# Editing a nanobody against an Actinomycetes transcriptional regulator

The target, a transcriptional regulator from Actinomycetes or possibly one domain of it: MPRETIETVARSRAITAAAVLQQLVDLRAYPHRHLAVAAYAPGGDSISQALAAADYLSHTGWELINVTEVGSSRTLHAIMRRR

The starting binder, a 120-residue nanobody: EVQLVESGGGLVQAGGSLRLSCAASGFTVSTYIMYWYRQAPGKEREWVAAILRSGGTVYADSVKGRFTISRDNSKNTVYLQMNSLKPEDTAVYYCNVLDVTNIRNLKSYWGQGTQVTVSS

Structure prediction before any mutation:
């Protein structure tokens, strides 16, 4: 399983909700103004994880601007913008 | 013990309105993000709306402008006001909370659901 790094996150402009919640990537070095928090979970609860991660980020200089579905209800992106 | 109990479902004609309630016990609703989901027969459960701890609200595109999530902290209850209902809104509606206090074991709690049927 490839680990998420600041380099892969910067390239994709996306980070998993799990990586945010587990604080696996130091986003202070992230160079872009926008970041997608992606969650994939069976049973349609991926938004719960994505919004929990967005809420965590809101305390570190990010704001949630939109939630968007990608392809199916299994993959959701919470779109964050650096304040 | 965490419990979520939905109520307010029923049969309504297209264009009508319903208000769903989710009474919570075992935790304080204002300290967590609260969610509404729905599941139509033969389909995967889909997210509908969420209310953030701040009170901010977010909605799935299919319900935006028609549904409103709210909460009453004094009653420890979350609501879903559903207006301009369409037959495609027919589903069992579920209340949900995600407990993130243990990041090694994220725990999701669901209510029993309440049936909403919209006839044309």
């Amino acid at each position: 399983m490839p680990r998420e790094t600041i380099e892969t996150v910067a390239r994709s402009r996306a980070i998993t909700a799990a990586a945010v919640l587990q604080q696996l990537v130091d986003l202070r070095a992230y160079p872009h103004r926008h970041l997608a928090v992606a969650a994939y979970a069976p049973g349609g609860d991926s938004i719960s994880q994505a919004l929990a991660a967005a809420d965590y980020l809101s305390h570190t200089g990010w704001e949630l601007i939109n939630v968007t579905e990608v392809g199916s209800s299994r993959t959701l992106h919470a779109i964050m913008r650096r304040r | 013990e965490v419990q979520l109990v939905e109520s307010g479902g029923g049969l309504v004609q297209a264009g009508g309105s319903l208000r769903l309630s989710c009474a919570a016990s075992g935790f304080t609703v204002s300290t967590y993000i609260m969610y509404w989901y729905r599941q139509a027969p033969g389909k995967e459960r889909e997210w509908v709306a969420a209310i953030l701890r701040s009170g901010g609200t977010v909605y799935a595109d299919s319900v935006k402008g028609r549904f409103t999530i709210s909460r009453d902290n004094s009653k420890n209850t979350v609501y879903l006001q559903m207006n301009s209902l369409k037959p495609e809104d027919t589903a069992v509606y579920y209340c949900n909370v995600l407990d993130v206090t243990n990041i090694r074991n994220l725990k999701s709690y669901w209510g029993q659901g309440t049936q909403v049927t919209v006839s044309s």

The site centers on a target helix bearing I47, S48, L51, D55 and H59, flanked by V67 on a strand and G44 and R74 in loops. Residues are numbered sequentially along each chain, not by an antibody scheme. All structures and outcomes here come from computation, and none has been measured. Each mutant is compared with the parent sequence, meaning the best design up to that point.

## The binder's loops and the central helix

What does R53→F + S108→D do? In the binder's CDR2, R53 forms a salt bridge with target D55 and a hydrogen bond with H59, while S108 in CDR3 has no steady partner. The mutant is predicted to impair binding greatly, and the model cannot place it reliably. Phenylalanine cannot pair with an aspartate's charge, a plausible cause, although the second edit may contribute.

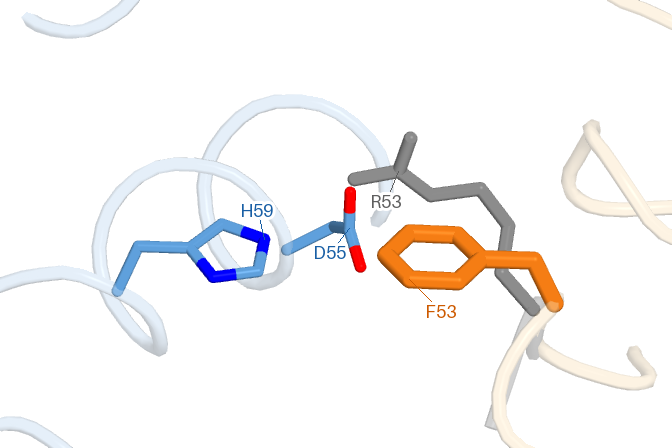
R53→F near target D55 and H59, overlaid on the parent's pose, with the old side chain gray, the new one orange and target residues blue. Here and below, any dashes link polar atoms that lie close in one sampled model; the description keeps to bonds found in a majority of the models.

How about I33→E + V100→Y? The binder's I33, in CDR1, rests against target L51 and D55, and V100, in CDR3, grazes target A52. A large loss of binding is predicted, with no trustworthy pose. Glutamate would put a negative charge beside both a leucine and an aspartate, and tyrosine may be too bulky for its place.

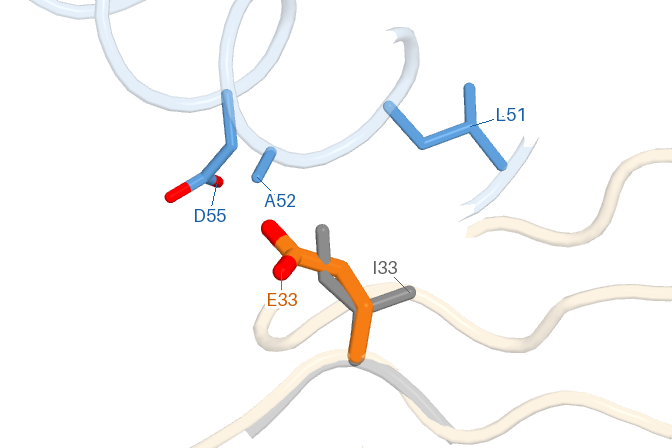
I33→E near target L51, A52 and D55, overlaid on the parent's pose.

What follows from A50→P + L52→G + G56→L, all in CDR2? A50 only brushes target L51, and the other two have no lasting contact. This mutant is predicted to improve binding greatly and becomes the parent sequence. P50 lies against target I47 and L51, L56 reaches target L64, and G52 stays out of contact. The binder's E44 gains contacts with target P42 and G43, while its Y35 and Y37 lose some on the helix. Covering more nonpolar surface probably helps, but the three edits share the credit.

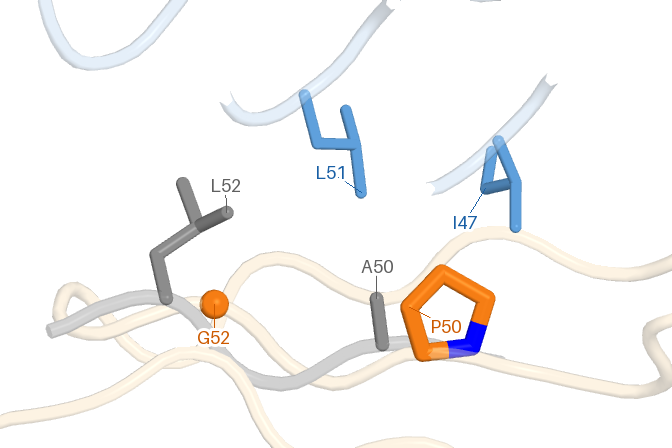
A50→P and L52→G, with target I47 and L51.

Where does Y35→R + L98→V + V100→G lead? In CDR1, Y35 leans on target I47 and S48, and in CDR3, L98 meets target S48 and V100 now sits against A52. The edits are predicted to impair binding severely, and no reliable pose emerges. They bring a charge next to an isoleucine and shrink two nonpolar side chains, any of which could loosen the fit along the helix.

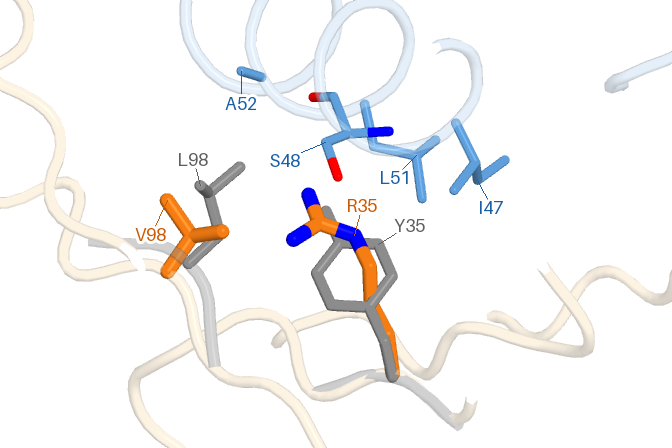
Y35→R and L98→V near target I47, S48, L51 and A52, overlaid on the parent's pose.

## The strand and the flanks of the helix

What happens with L56→A alone? The binder's L56 has just one partner, target L64. Even so, predicted binding falls steeply, and the model no longer settles on a pose. As the only edit, it shows that this parent depends on position 56, most likely because alanine is too short to make the nonpolar contact that leucine does.

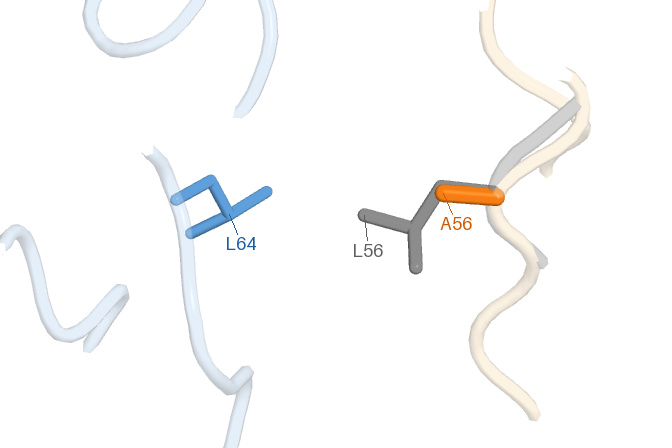
L56→A near target L64, overlaid on the parent's pose.

And Y35→E + V58→P + R104→G? Y35 lies on target I47 and S48, V58 in CDR2 touches target V67, and R104 in CDR3 rests on target Q22 and hydrogen-bonds to its backbone. The mutant is predicted to impair binding greatly, with its placement left uncertain. Glutamate is a poor neighbor for isoleucine, proline may distort the binder's backbone, and glycine has no side chain to offer, so the cause cannot be singled out.

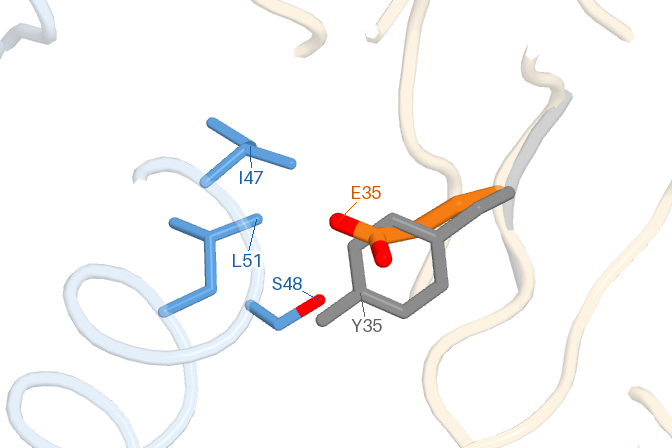
Y35→E near target I47, S48 and L51, overlaid on the parent's pose.

How does Y35→T + R53→Y + V58→F fare? Here the old residues supply the packing on target I47 and S48, the salt bridge to D55 and the contact with V67, respectively. Binding is predicted to be much weaker. The binder shifts, none of the new residues finds a steady partner, and its framework residues Y37 and E44 lose contacts with the target's P42 to G44 loop. Disturbing three supports together may be more than the pose can absorb.

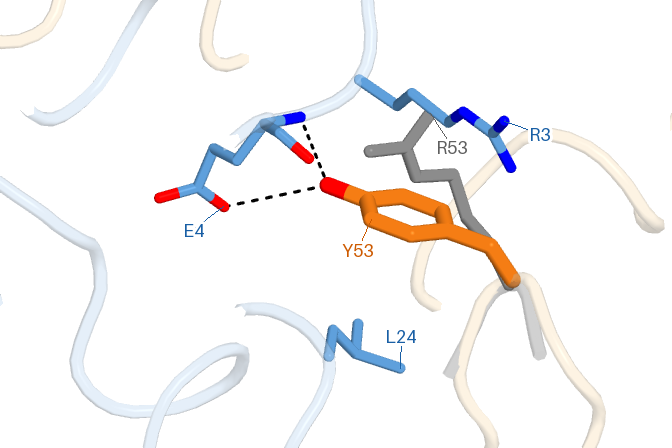
R53→Y with target R3, E4 and L24, the parent binder overlaid on the mutant's pose.

What about Y35→R + R104→G + L106→I? Besides Y35 on target I47 and S48 and R104 on target Q22, this alters L106, a CDR3 residue lying against target A52. The combination is predicted to impair binding heavily and yields no dependable pose. Isoleucine keeps the nonpolar character of leucine, so the other two edits look the likelier culprits, though neither is tested alone.

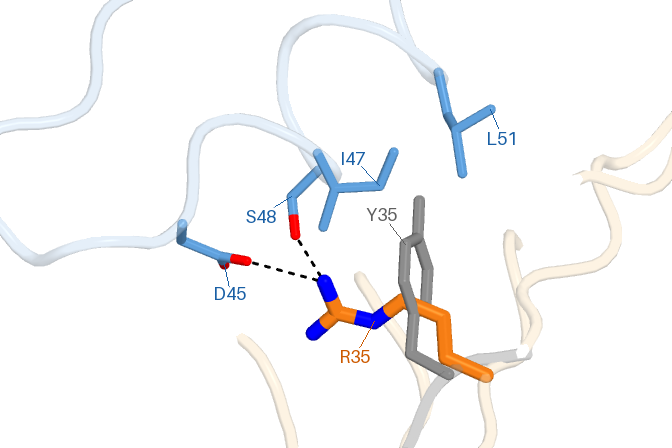
Y35→R, with target D45, I47, S48 and L51.

What comes of two acidic edits, L56→D + R104→E? The binder's L56 covers target L64, and R104 holds the backbone of target Q22. The prediction is a sharp drop in binding, without a credible pose. Aspartate is ill suited to covering a leucine, and glutamate cannot donate a hydrogen bond as arginine does.

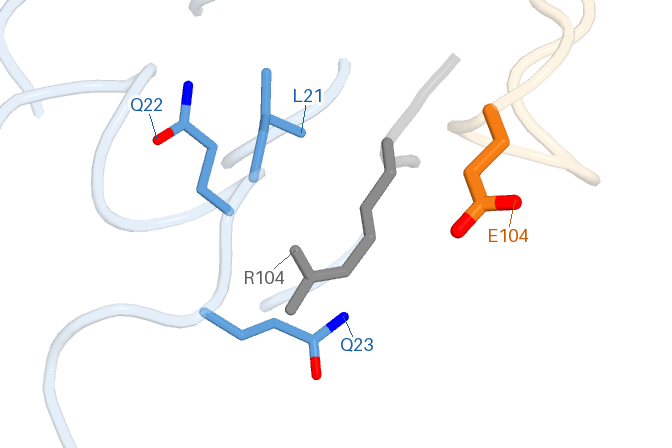
R104→E near target L21, Q22 and Q23, overlaid on the parent's pose.

## CDR3 near L21 and CDR2 near L51

What is the effect of I103→P? This CDR3 isoleucine touches target L21, Q23 and Y56. The edit is predicted to improve binding and is carried into the parent sequence. Proline keeps target L21 and Y56 but gives up Q23, so added contact does not explain the gain. Its ring restricts the backbone and may hold the loop in a shape that suits the site.

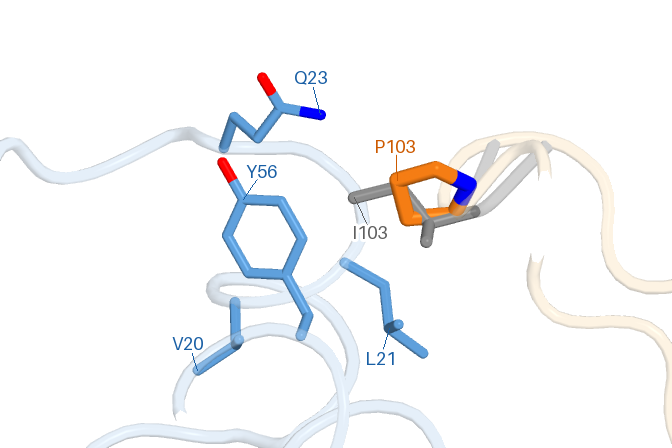
I103→P, with target V20, L21, Q23 and Y56.

What does T31→S + P50→A + L56→G bring? T31 in CDR1 has no steady partner, P50 lies on target I47 and L51, and L56 on target L64. The mutant is predicted to impair binding greatly, and its pose is unreliable. Two edits restore starting residues and remove nonpolar bulk, the likely cause. The starting design does find a pose with A50 and G56, so their effect probably depends on the surrounding sequence.

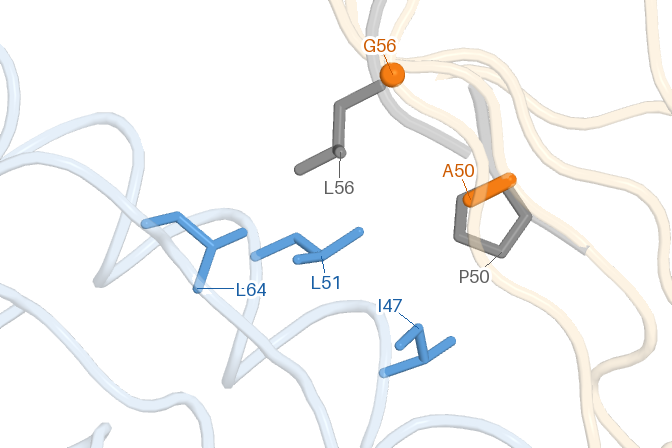
P50→A and L56→G near target I47, L51 and L64, overlaid on the parent's pose.

And Y32→K + G52→I? Neither binder residue, one in CDR1 and one in CDR2, is in regular contact with the target. The pair is predicted to improve binding, and both edits join the parent sequence. I52 now packs against target L51, the binder's R53 gains a hydrogen bond to target S58, and K32 still has no partner. The new packing is a plausible reason, though K32 could act indirectly. The starting leucine at 52 made no such contact, so side-chain shape or the altered neighbors may matter.

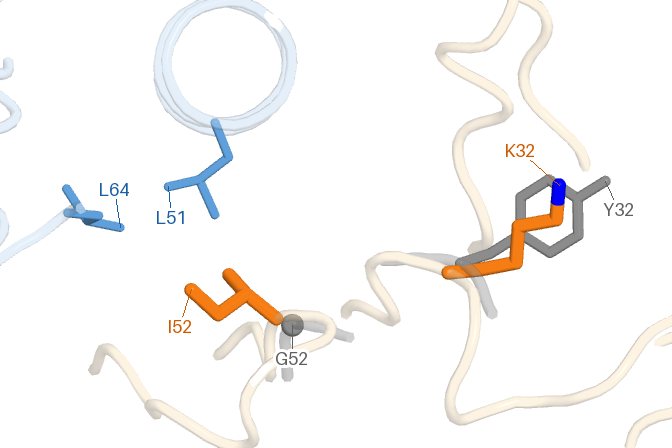
G52→I and Y32→K, with target L51 and L64.

## The rim around A52, D55 and L64

How does L56→I + L98→G + V100→M turn out? The binder's L56 meets target L64, L98 meets S48, and V100 now touches both A52 and D55. These edits are predicted to impair binding substantially. I56 only skims target L64, G98 loses its contact, and M100 keeps only D55. The binder's W47 also leaves target G44, although R53 gains a hydrogen bond to target H59. Thinner packing in several places probably outweighs that bond.

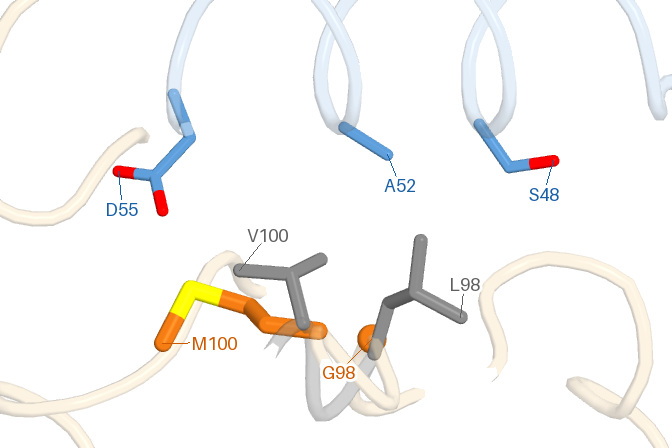
V100→M and L98→G, with target S48, A52 and D55.

What does the single edit V100→I do? The valine sits against target A52 and D55, and isoleucine is one carbon larger. Predicted binding is essentially unchanged, so the parent sequence keeps valine. I100 touches the same two residues, which suggests room for the extra carbon but nothing more for it to grip.

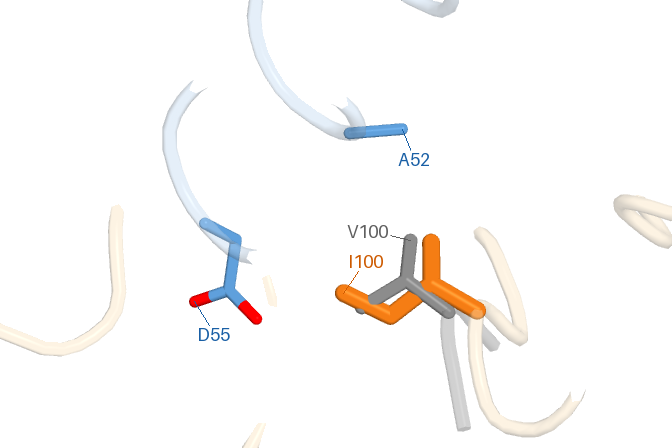
V100→I, with target A52 and D55.

What of R53→P + L56→G + R104→D? R53 pairs with target D55 and hydrogen-bonds to S58, L56 covers target L64, and R104 bonds to the backbone of target Q22. The model predicts far poorer binding and finds no convincing pose. None of the replacements is equipped to reproduce the old interaction, and the losses probably compound.

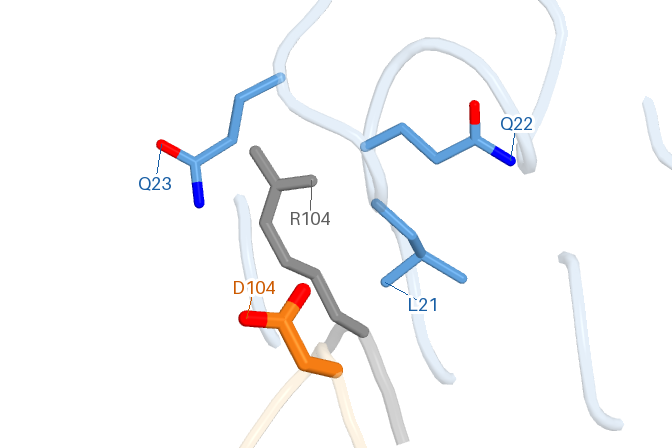
R104→D, with target L21, Q22 and Q23.

Where does L56→F + P103→Q + L106→Y take the design? In the parent sequence, these positions touch target L64, the L21 and Y56 pair, and A52, respectively. The mutant is predicted to impair binding greatly. Yet F56 spreads over target L64, I65 and N66, Q103 hydrogen-bonds to target Q23 while keeping Y56, and R53 gains a bond to target H59. Against that, Y106 leaves target A52 and only grazes L21 and Q49, and the binder's Y37 and E44 lose packing on target G44, I47 and P42. Larger side chains may gain local contacts while unseating the framework.

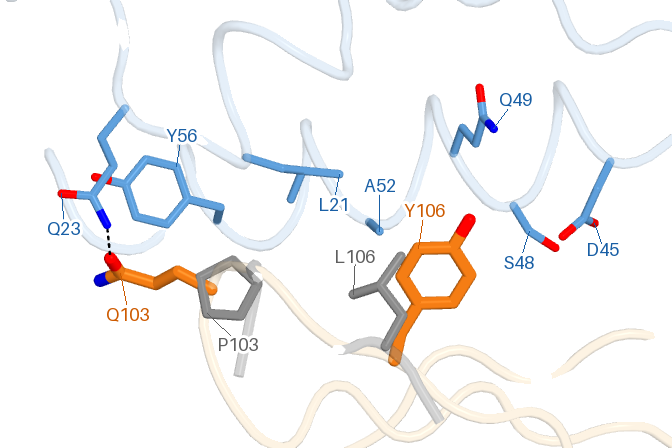
P103→Q and L106→Y, with target residues including L21, Q23, Q49, A52 and Y56.

What happens with L56→D by itself? Once more the old leucine's partner is target L64. The edit is predicted to impair binding severely. D56 still touches L64 and even hydrogen-bonds to its backbone, but the pose shifts, taking the binder's I33 off target L51 and its Y35 off I47 and S48. A polar bond here seems a poor substitute for leucine's nonpolar fit.

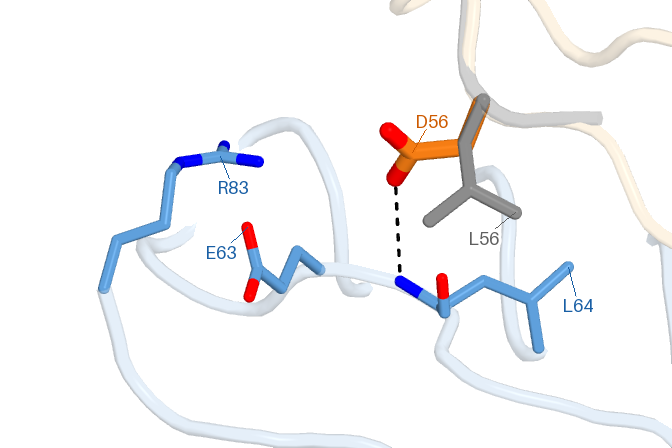
L56→D with target E63, L64 and R83, the parent binder overlaid on the mutant's pose.

How about V100→W + R104→N? V100 rests on target A52 and D55, while R104 lies along target Q22 and bonds to its backbone. This pair is predicted to impair binding, though more moderately. W100 keeps both contacts, adds target Y56 and hydrogen-bonds to D55, but N104 has no steady partner. The binder's P103 also loses target Y56, and L106 loses A52. Tryptophan may crowd its neighbors, or the shorter asparagine may release the loop.

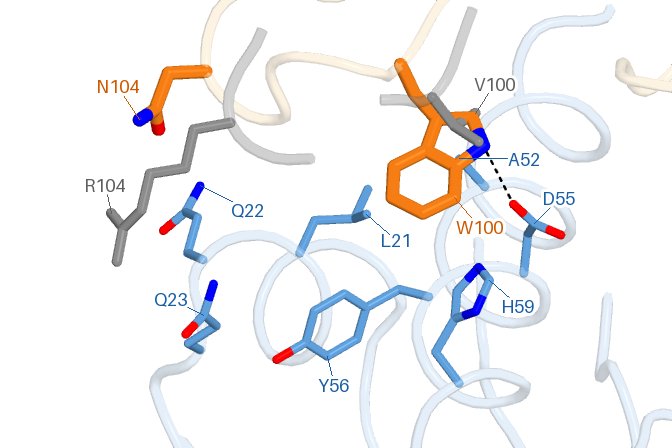
V100→W and R104→N, with target residues including Q22, A52, D55 and Y56.

## The interface as a whole

The best design carries Y32→K + A50→P + L52→I + G56→L + I103→P relative to the start. It is predicted to bind far better than the starting nanobody, and its modelled interface is confident.

Its sequence: EVQLVESGGGLVQAGGSLRLSCAASGFTVSTKIMYWYRQAPGKEREWVAPIIRSGLTVYADSVKGRFTISRDNSKNTVYLQMNSLKPEDTAVYYCNVLDVTNPRNLKSYWGQGTQVTVSS

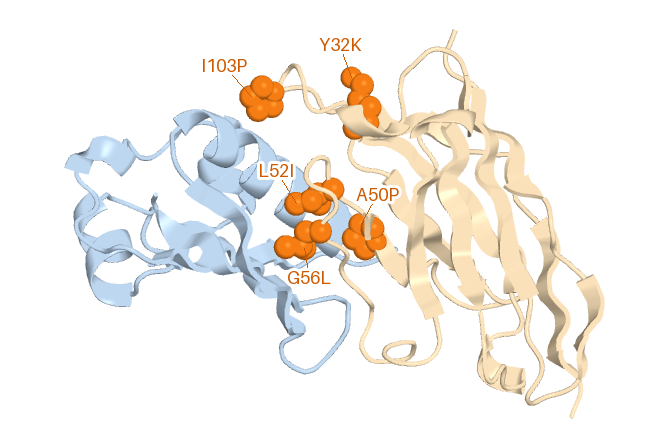
The final complex, with the target pale blue, the binder pale orange and the side chains that differ from the start as orange spheres.

The predictions favor close nonpolar cover of target I47 and L51, supplied by the binder's I33, Y35, P50 and I52, with L98 against target S48 and V100 and L106 against A52. On the strands, binder V58 meets target V67, and target L64 is best served by leucine at binder position 56. In CDR3, proline is favored over isoleucine at 103, beside target L21 and Y56, while valine and isoleucine do equally well at 100.

Around this core, the favored design keeps R53 for target D55 and S58, and R104 for the backbone of target Q22. Its unedited framework adds Y37 and W47 against target G44 and I47, and a salt bridge from E44 to target R74.

The predictions argue against alanine or aspartate at binder position 56, each tested alone. They also disfavor charges at 33 or 35, replacing Y35 or either arginine, shrinking L98, and large aromatic residues at 100 or 106, although that evidence comes only from combined edits. Above all, they favor side chains that fit without displacing their neighbors over ones that simply add contacts.